Nanobody variants against a WXG100 family type VII secretion target from Bacillaceae

Target sequence: MGGKKVEISGYERTNAIQYAKQIEDGVKDSLERAQNLKAKVVSSHWHGKTYNAFLSYLELLIEFNQDMANALEDHTKAITTLDENIESFTNTNEVRVIKNL

Starting nanobody (VHH): EVQLVESGGGVVQPGGSLRLSCAASGFETFLYRVYWYRQAAGIERELIARIKQSDSTDYVDSVKGRFTISRDNSENTMYLQMNSLRAEDTGLYYCAKAGSDQGSIGDLIWGQGTLVTVSS

The predicted pose of the binder on its target:
Amino acid sequence: MGGKKVEISGYERTNAIQYAKQIEDGVKDSLERAQNLKAKVVSSHWHGKTYNAFLSYLELLIEFNQDMANALEDHTKAITTLDENIESFTNTNEVRVIKNL
Amino acid sequence: EVQLVESGGGVVQPGGSLRLSCAASGFETFLYRVYWYRQAAGIERELIARIKQSDSTDYVDSVKGRFTISRDNSENTMYLQMNSLRAEDTGLYYCAKAGSDQGSIGDLIWGQGTLVTVSS
């Protein structure tokens, strides 16, 4: 046990959530850039076999980044919900003790 | 159900200030990208401000230095502080949320809008 039980403080949980949000933010920025590029490409005069291949690749990249963004959203929600549950449990126990005095 | 309800619109003189509110329900604003858009008569809605999950903010050039987007996580409410208002700022102001977990980030969910009129 090390006499120092492994305990994740509220400060450390807050930092973990902020890092998760920053990672999610970066993936979403990349997705928005890819979507903007697609809009420019589709509205251009470019056409032909190379155009079709590039557009198909770009659409696949967008789908992959969208899936990643959704997974990161789920991860951030899970870690945030865990933090809220820990805080709520701690506060409820403290309030109950005070009321019984 | 996700809902966004804007308030705080009104009539102000040029150079004046106004603070818009966007009360959110059905989601937590700090988990999503949230936006302010405006729509002047006869034109498409334009993005004017964004706040990201990391609290990073972006603004369109026409409002930089005059408008500030913020949010209060305890009230689940987003704000737009508008200073040094000009006649061209007149329009219907919308808050918006980036899409759901299962949807595209570009599929926005909108509020009903609040009217801002800047006139002397």

The site is a helical surface of the target. One stretch runs from Gln18 to Gln35, with acidic Glu24, Asp25, Asp29 and Glu32 alongside Lys21, Lys28 and Leu31. Another includes Gln66, Asn70, Glu73 and Asp74. Numbering is sequential along each chain and follows no antibody scheme.

All structures and outcomes here are computed predictions, not measurements. Each design is compared with the template, meaning the best design so far, which to begin with is the starting nanobody.

First is Asp101→Thr in CDR3. Predicted verdict: a loss. Asp101 sits near the like charges of target Glu73 and Asp74, but it also rests against target Lys77 and forms a salt bridge with it. With threonine, the binder has no reliable modelled placement, which suggests that the salt bridge outweighs the repulsion in this template. Asp101 stays.

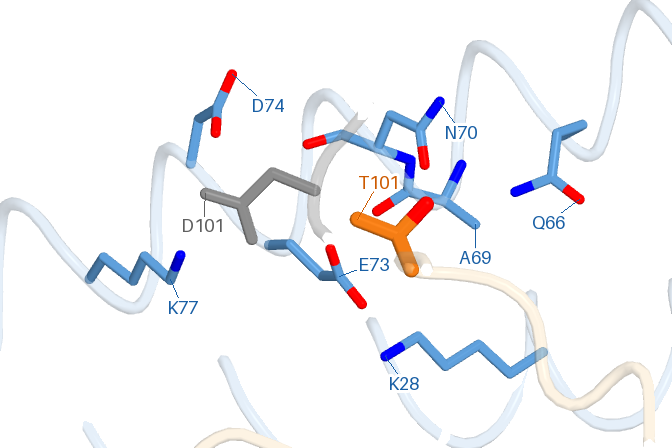
Asp101→Thr laid onto the earlier pose near target Glu73, Asp74 and Lys77, with the old side chain gray, the new one orange and target residues blue. Here and below, any dashes link polar atoms that lie close in one sampled model; the text follows the consensus of the predictions, so the two can differ.

Ser100→Val + Gly103→Asn, both in CDR3, is predicted to be unfavorable for binding. In the template, Ser100 only grazes target Glu73, while the Gly103 backbone hydrogen bonds to target Gln66. The variant cannot be placed with confidence, so there are no new contacts to show which mutation is responsible. Neither is kept.

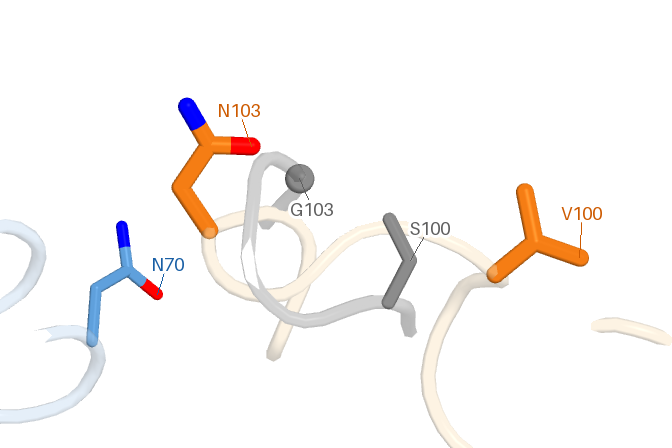
Ser100→Val + Gly103→Asn, with target Asn70.

The expected effect of Tyr32→Asn in CDR1 is stronger binding. Tyr32 lies against target Lys77 and hydrogen bonds to it, whereas asparagine has no consistent partner. Binder Phe30 and Leu31 also come off target Thr80 and Lys77, and binder Arg33 loses its hydrogen bond to the target Asp25 backbone. In return, binder Arg50 gains a salt bridge to target Asp29. Releasing this part of CDR1 may let the binder sit better on the acidic patch. This design becomes the template.

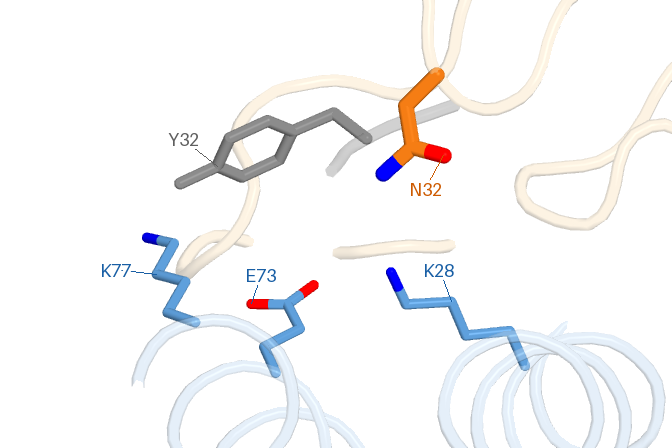
Tyr32→Asn, with target Lys28, Glu73 and Lys77.

Next is Asn32→Pro + Gly103→Tyr, in CDR1 and CDR3. Computed verdict: a gain. Proline, like asparagine, makes no lasting target contact. Gly103 only brushes target Gln66 and Asn70 in this template, but tyrosine lies across target Lys28, Leu31 and Glu32, hydrogen bonding to Glu32 and, through its backbone, to Gln66. Binder Ile105 leaves target Lys28 and gains a backbone hydrogen bond to target Gln35, while binder Asp58 comes near the like charge of target Asp29.

A ring covering leucine and the aliphatic stems of charged residues is a plausible source of the gain, but proline could also help by stiffening CDR1, and the effects are not separated. Both mutations go into the template.

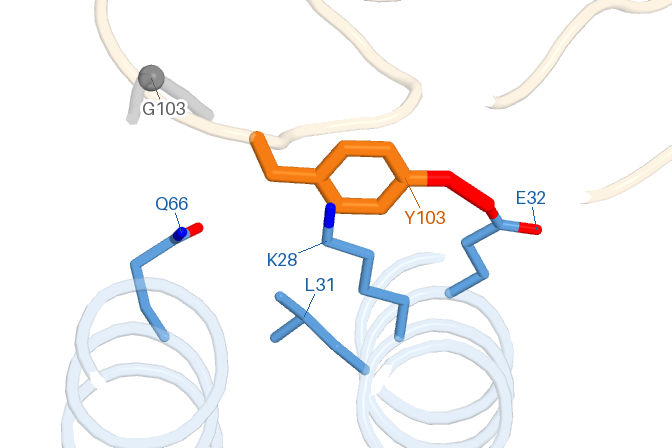
Gly103→Tyr, with target Lys28, Leu31, Glu32 and Gln66.

Ser54→Tyr in CDR2 is modelled as strongly unfavorable for binding. Serine nestles against target Lys21 and Gln22, hydrogen bonds to Asp25, and makes backbone hydrogen bonds with Gln18 and Asp25. Tyrosine instead lies against target Lys21 and Glu24, hydrogen bonding to the latter. Binder Gln53 loses its hold on target Lys21 and Asp25, and binder Tyr103 loses its hydrogen bond to target Glu32. The ring seems too large for this close polar fit, so Ser54 stays.

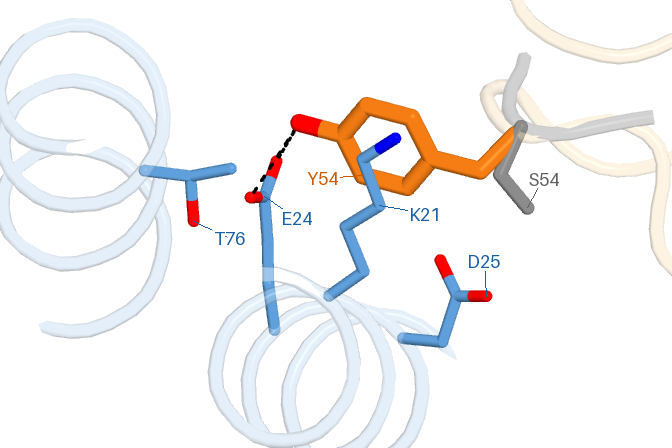
Ser54→Tyr, with the old binder laid onto the new pose beside target Lys21, Glu24, Asp25 and Thr76.

With Arg33→Leu in CDR1, binding is expected to get much weaker. Arg33 forms salt bridges with target Asp25, Asp29 and Glu32 while leaning on Lys28. Leucine has neither the charge nor the reach to serve that acidic cluster, and no dependable complex emerges. The template is unchanged.

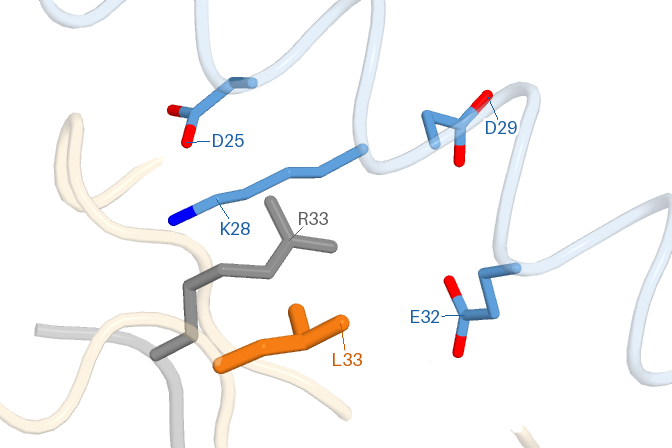
Arg33→Leu, with target Asp25, Lys28, Asp29 and Glu32.

For Tyr35→Arg in CDR1, the predicted verdict is a large loss. Tyr35 both presses against target Glu32 and hydrogen bonds to it. Arginine replaces this with a salt bridge, but binder Arg50 loses its bridge to target Asp29 and binder Tyr103 its hydrogen bond to Glu32. Binder Asp58 no longer sits close to target Asp29, which evidently does not compensate. Another cation may disturb a patch already served by binder Arg33 and Arg50. Tyr35 is retained.

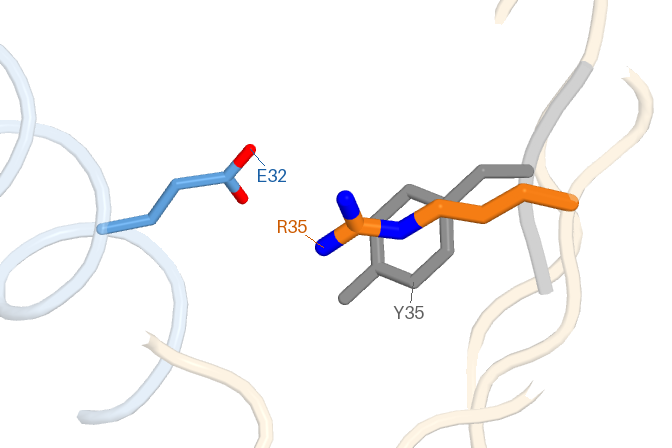
Tyr35→Arg, with target Glu32.

Gln53→Trp in CDR2 is computed to be unfavorable for binding. Glutamine touches target Lys21 and makes a backbone hydrogen bond to Asp25. Tryptophan preserves both and adds packing against target Glu24 and Thr76, so the contacts do not explain the result. The template keeps Gln53.

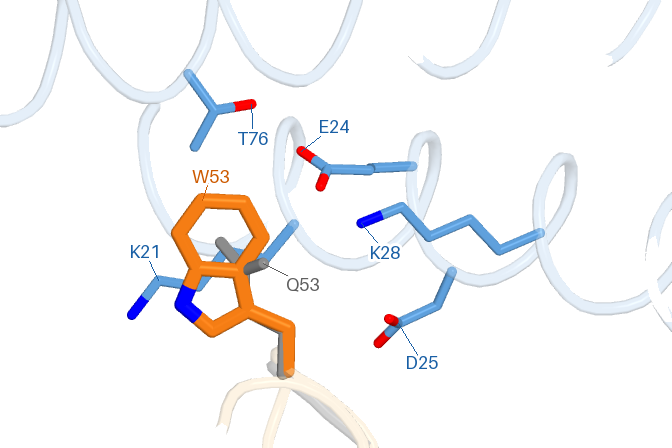
Gln53→Trp, with target Lys21, Glu24, Asp25, Lys28 and Thr76.

The expected effect of Lys52→Tyr + Ile105→His, in CDR2 and CDR3, is much weaker binding. Lys52 lies along target Asp25 and pairs with Asp29. Ile105 sits against target Glu32 and Gln35, with a backbone hydrogen bond to Gln35. The variant has no trustworthy placement. Losing the charge, losing the aliphatic packing, or both could be responsible, and neither mutation is carried forward.

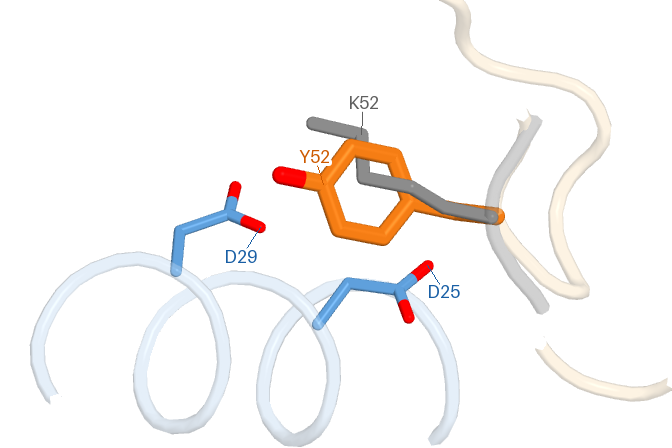
Lys52→Tyr laid onto the earlier pose, with target Asp25 and Asp29.

Now take Arg33→Asn in CDR1. Modelled verdict: a large loss. Asparagine can hydrogen bond, but it is short and neutral, and cannot reproduce arginine's salt bridges to target Asp25, Asp29 and Glu32. As with leucine, the binder finds no convincing position. Polarity alone appears insufficient here, and Arg33 stays.

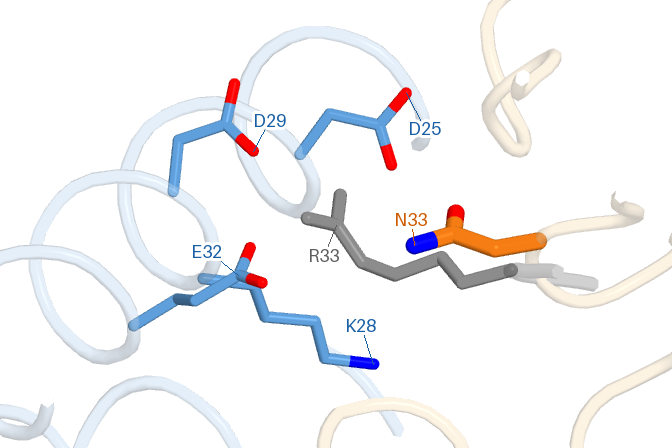
Arg33→Asn, with target Asp25, Lys28, Asp29 and Glu32.

Gln53→Asp + Tyr103→Gln, in CDR2 and CDR3, is predicted to be strongly unfavorable for binding. Asp53 keeps the backbone hydrogen bond to target Asp25 and trades contact with Lys21 for packing and a salt bridge at Lys28, but brings negative charge near target Glu24 and Asp25. Gln103 merely skims target Leu31, Gln66 and Asn70, without the tyrosine's packing or hydrogen bonds. Either change could be costly, and both are dropped.

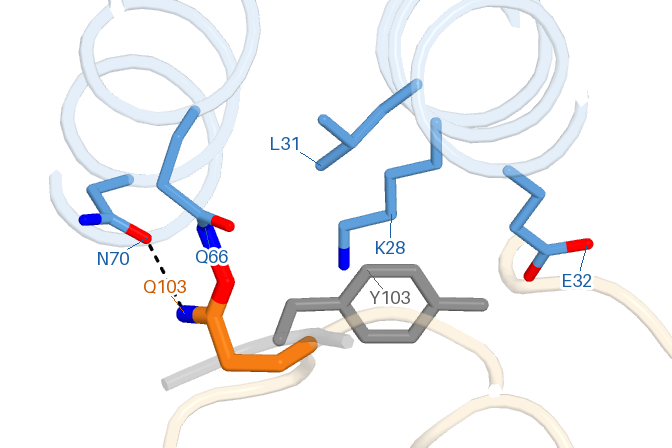
Tyr103→Gln, with target Lys28, Leu31, Glu32, Gln66 and Asn70.

With Tyr35→Lys in CDR1, binding is expected to get weaker. Like arginine, lysine swaps the ring's packing and hydrogen bond for a salt bridge to target Glu32. Binder Tyr103 loses its hydrogen bonds to target Glu32 and Gln66 and bonds to Lys28 instead. Binder Asp101 gains a backbone hydrogen bond to target Gln66, binder Ser104 meets target Gln35, and binder Asp58 moves clear of target Asp29. The new contacts may soften the loss, but neither cation matches tyrosine, which stays.

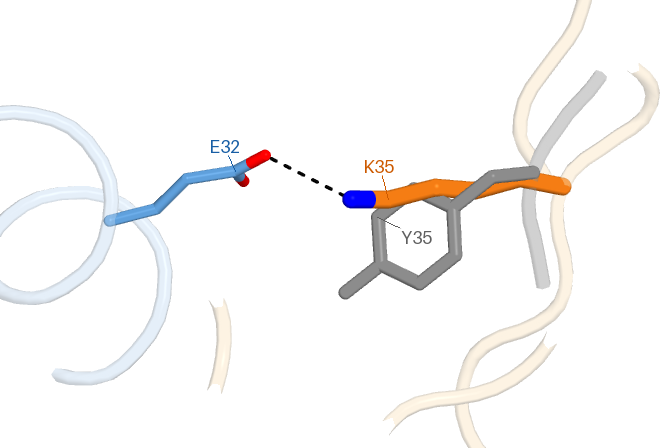
Tyr35→Lys, with target Glu32.

For Arg50→Asp in CDR2, the computed verdict is a large loss. Arg50 forms salt bridges with target Asp29 and Glu32. Aspartate would face those carboxylates with a negative charge of its own, which may be why no reliable complex is found. The mutation is discarded.

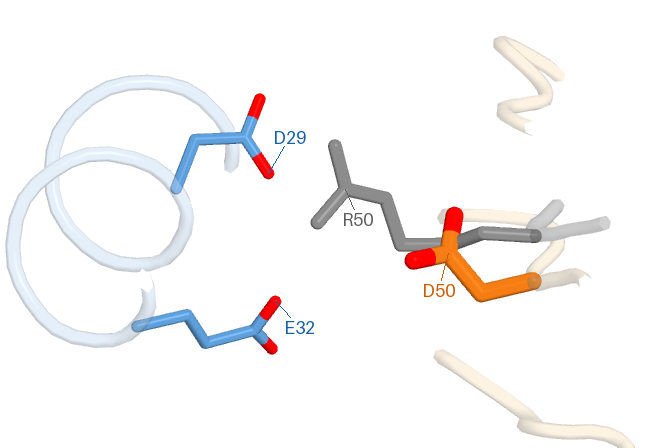
Arg50→Asp, with target Asp29 and Glu32.

Arg50→Pro, at the same position, is modelled as unfavorable for binding. The salt bridges to target Asp29 and Glu32 disappear, proline finds no stable partner, and the binder shifts. Binder Asp101 now engages target Gln35 and Gln66, binder Asp58 leaves the vicinity of target Asp29, and binder Tyr103 loses its hydrogen bonds to target Glu32 and Gln66. The alternative seating may explain why the penalty is smaller than with aspartate. Arg50 remains.

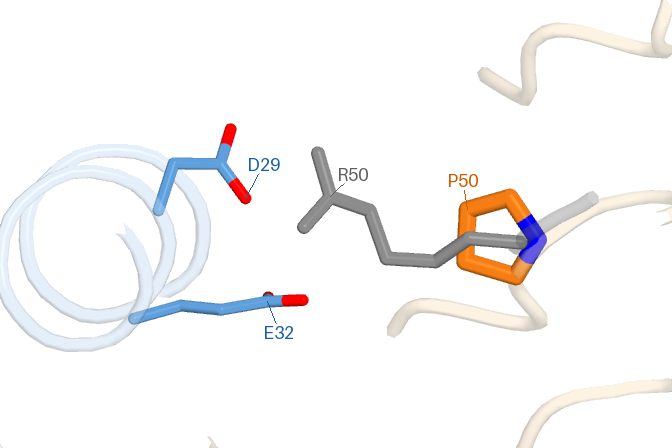
Arg50→Pro, with target Asp29 and Glu32.

The predicted effect of Arg50→Phe + Ser54→Gly, both in CDR2, is much weaker binding. Phenylalanine cannot form salt bridges with target Asp29 and Glu32, and glycine lacks the hydroxyl that serine offers target Asp25. The variant's placement is too uncertain to read contacts from, and the cost cannot be divided between the mutations. Neither is kept.

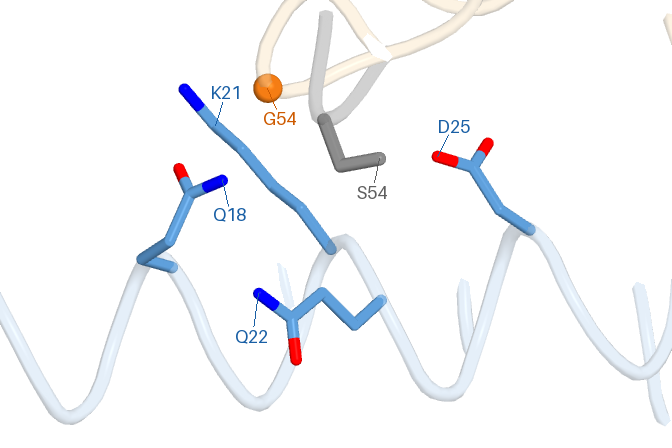
Ser54→Gly laid onto the earlier pose, with target Gln18, Lys21, Gln22 and Asp25.

Next is Lys52→Leu in CDR2. Predicted verdict: a loss. Leucine still rests on target Asp25 but gives up the salt bridge to Asp29. Binder Tyr35 and Ile105 also stop packing against target Glu32. A new hydrogen bond from binder Gln53 to target Glu24, and the separation of binder Asp58 from target Asp29, do not make up for it. Lysine's charge seems to matter beyond its packing, and it stays.

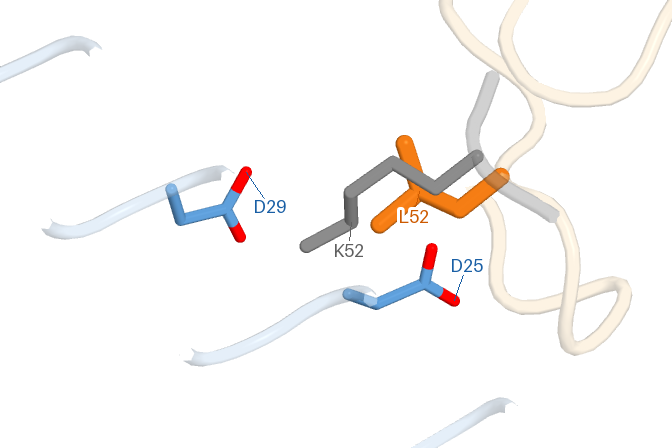
Lys52→Leu, with target Asp25 and Asp29.

Ser104→Arg in CDR3 is computed to be favorable for binding. Serine hardly reaches target Gln35 and Gln66, whereas arginine lies against Gln66. Binder Tyr103 gains a backbone hydrogen bond to target Glu73. Binder Ile105 gains packing against target Leu31, and its backbone hydrogen bond moves from target Gln35 to Gln66. Arginine forms no salt bridge, so the benefit may come from its length and a better seated loop. The mutation is kept.

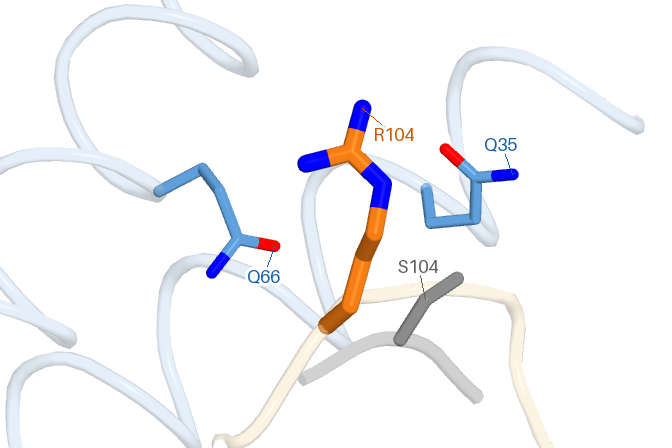
Ser104→Arg, with target Gln35 and Gln66.

That design is the best of the series. It differs from the start by Tyr32→Pro + Gly103→Tyr + Ser104→Arg and ranks far above it in the predictions, although confidence in its modelled interface is only moderate.

Final sequence: EVQLVESGGGVVQPGGSLRLSCAASGFETFLPRVYWYRQAAGIERELIARIKQSDSTDYVDSVKGRFTISRDNSENTMYLQMNSLRAEDTGLYYCAKAGSDQYRIGDLIWGQGTLVTVSS

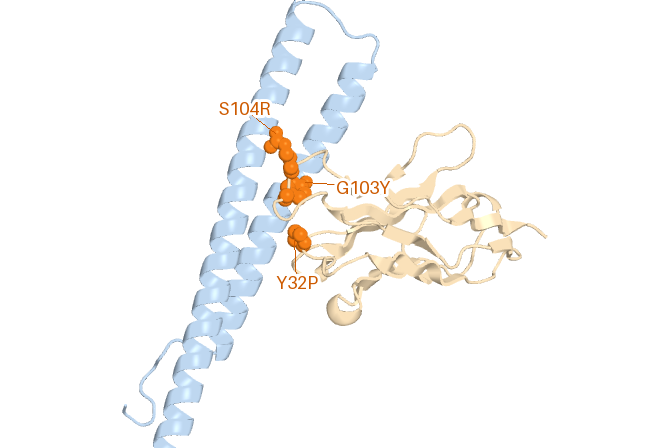
The whole final complex, with the target pale blue, the binder pale orange and the side chains that differ from the start as orange spheres.

For this target, the predictions favor long, positively charged side chains facing its Asp25, Asp29 and Glu32. Binder Arg33, Arg50 and Lys52 fill that role, and every replacement tried for them fares worse. The preference is specific to those positions: at binder position 35, a tyrosine that packs and hydrogen bonds against target Glu32 beats both arginine and lysine.

Around that core, they favor a small polar serine at binder position 54, close against target Gln22 and Asp25, with glutamine beside it at 53. The preferred CDR3 has Tyr103 covering target Lys28, Leu31 and Glu32, Arg104 along target Gln66, and Ile105 against target Leu31, though the evidence for 103 and 105 comes only from paired mutations. Binder position 32 needs no direct target contact. Asp101 beats threonine in the starting design, even though its salt bridge is absent from the final interface.

The predictions argue against neutralizing or reversing the binder's basic core, adding a cation at 35, and putting large aromatic rings at 53 or 54. A new salt bridge or extra packing is not enough by itself, so check what happens to the neighboring contacts as well.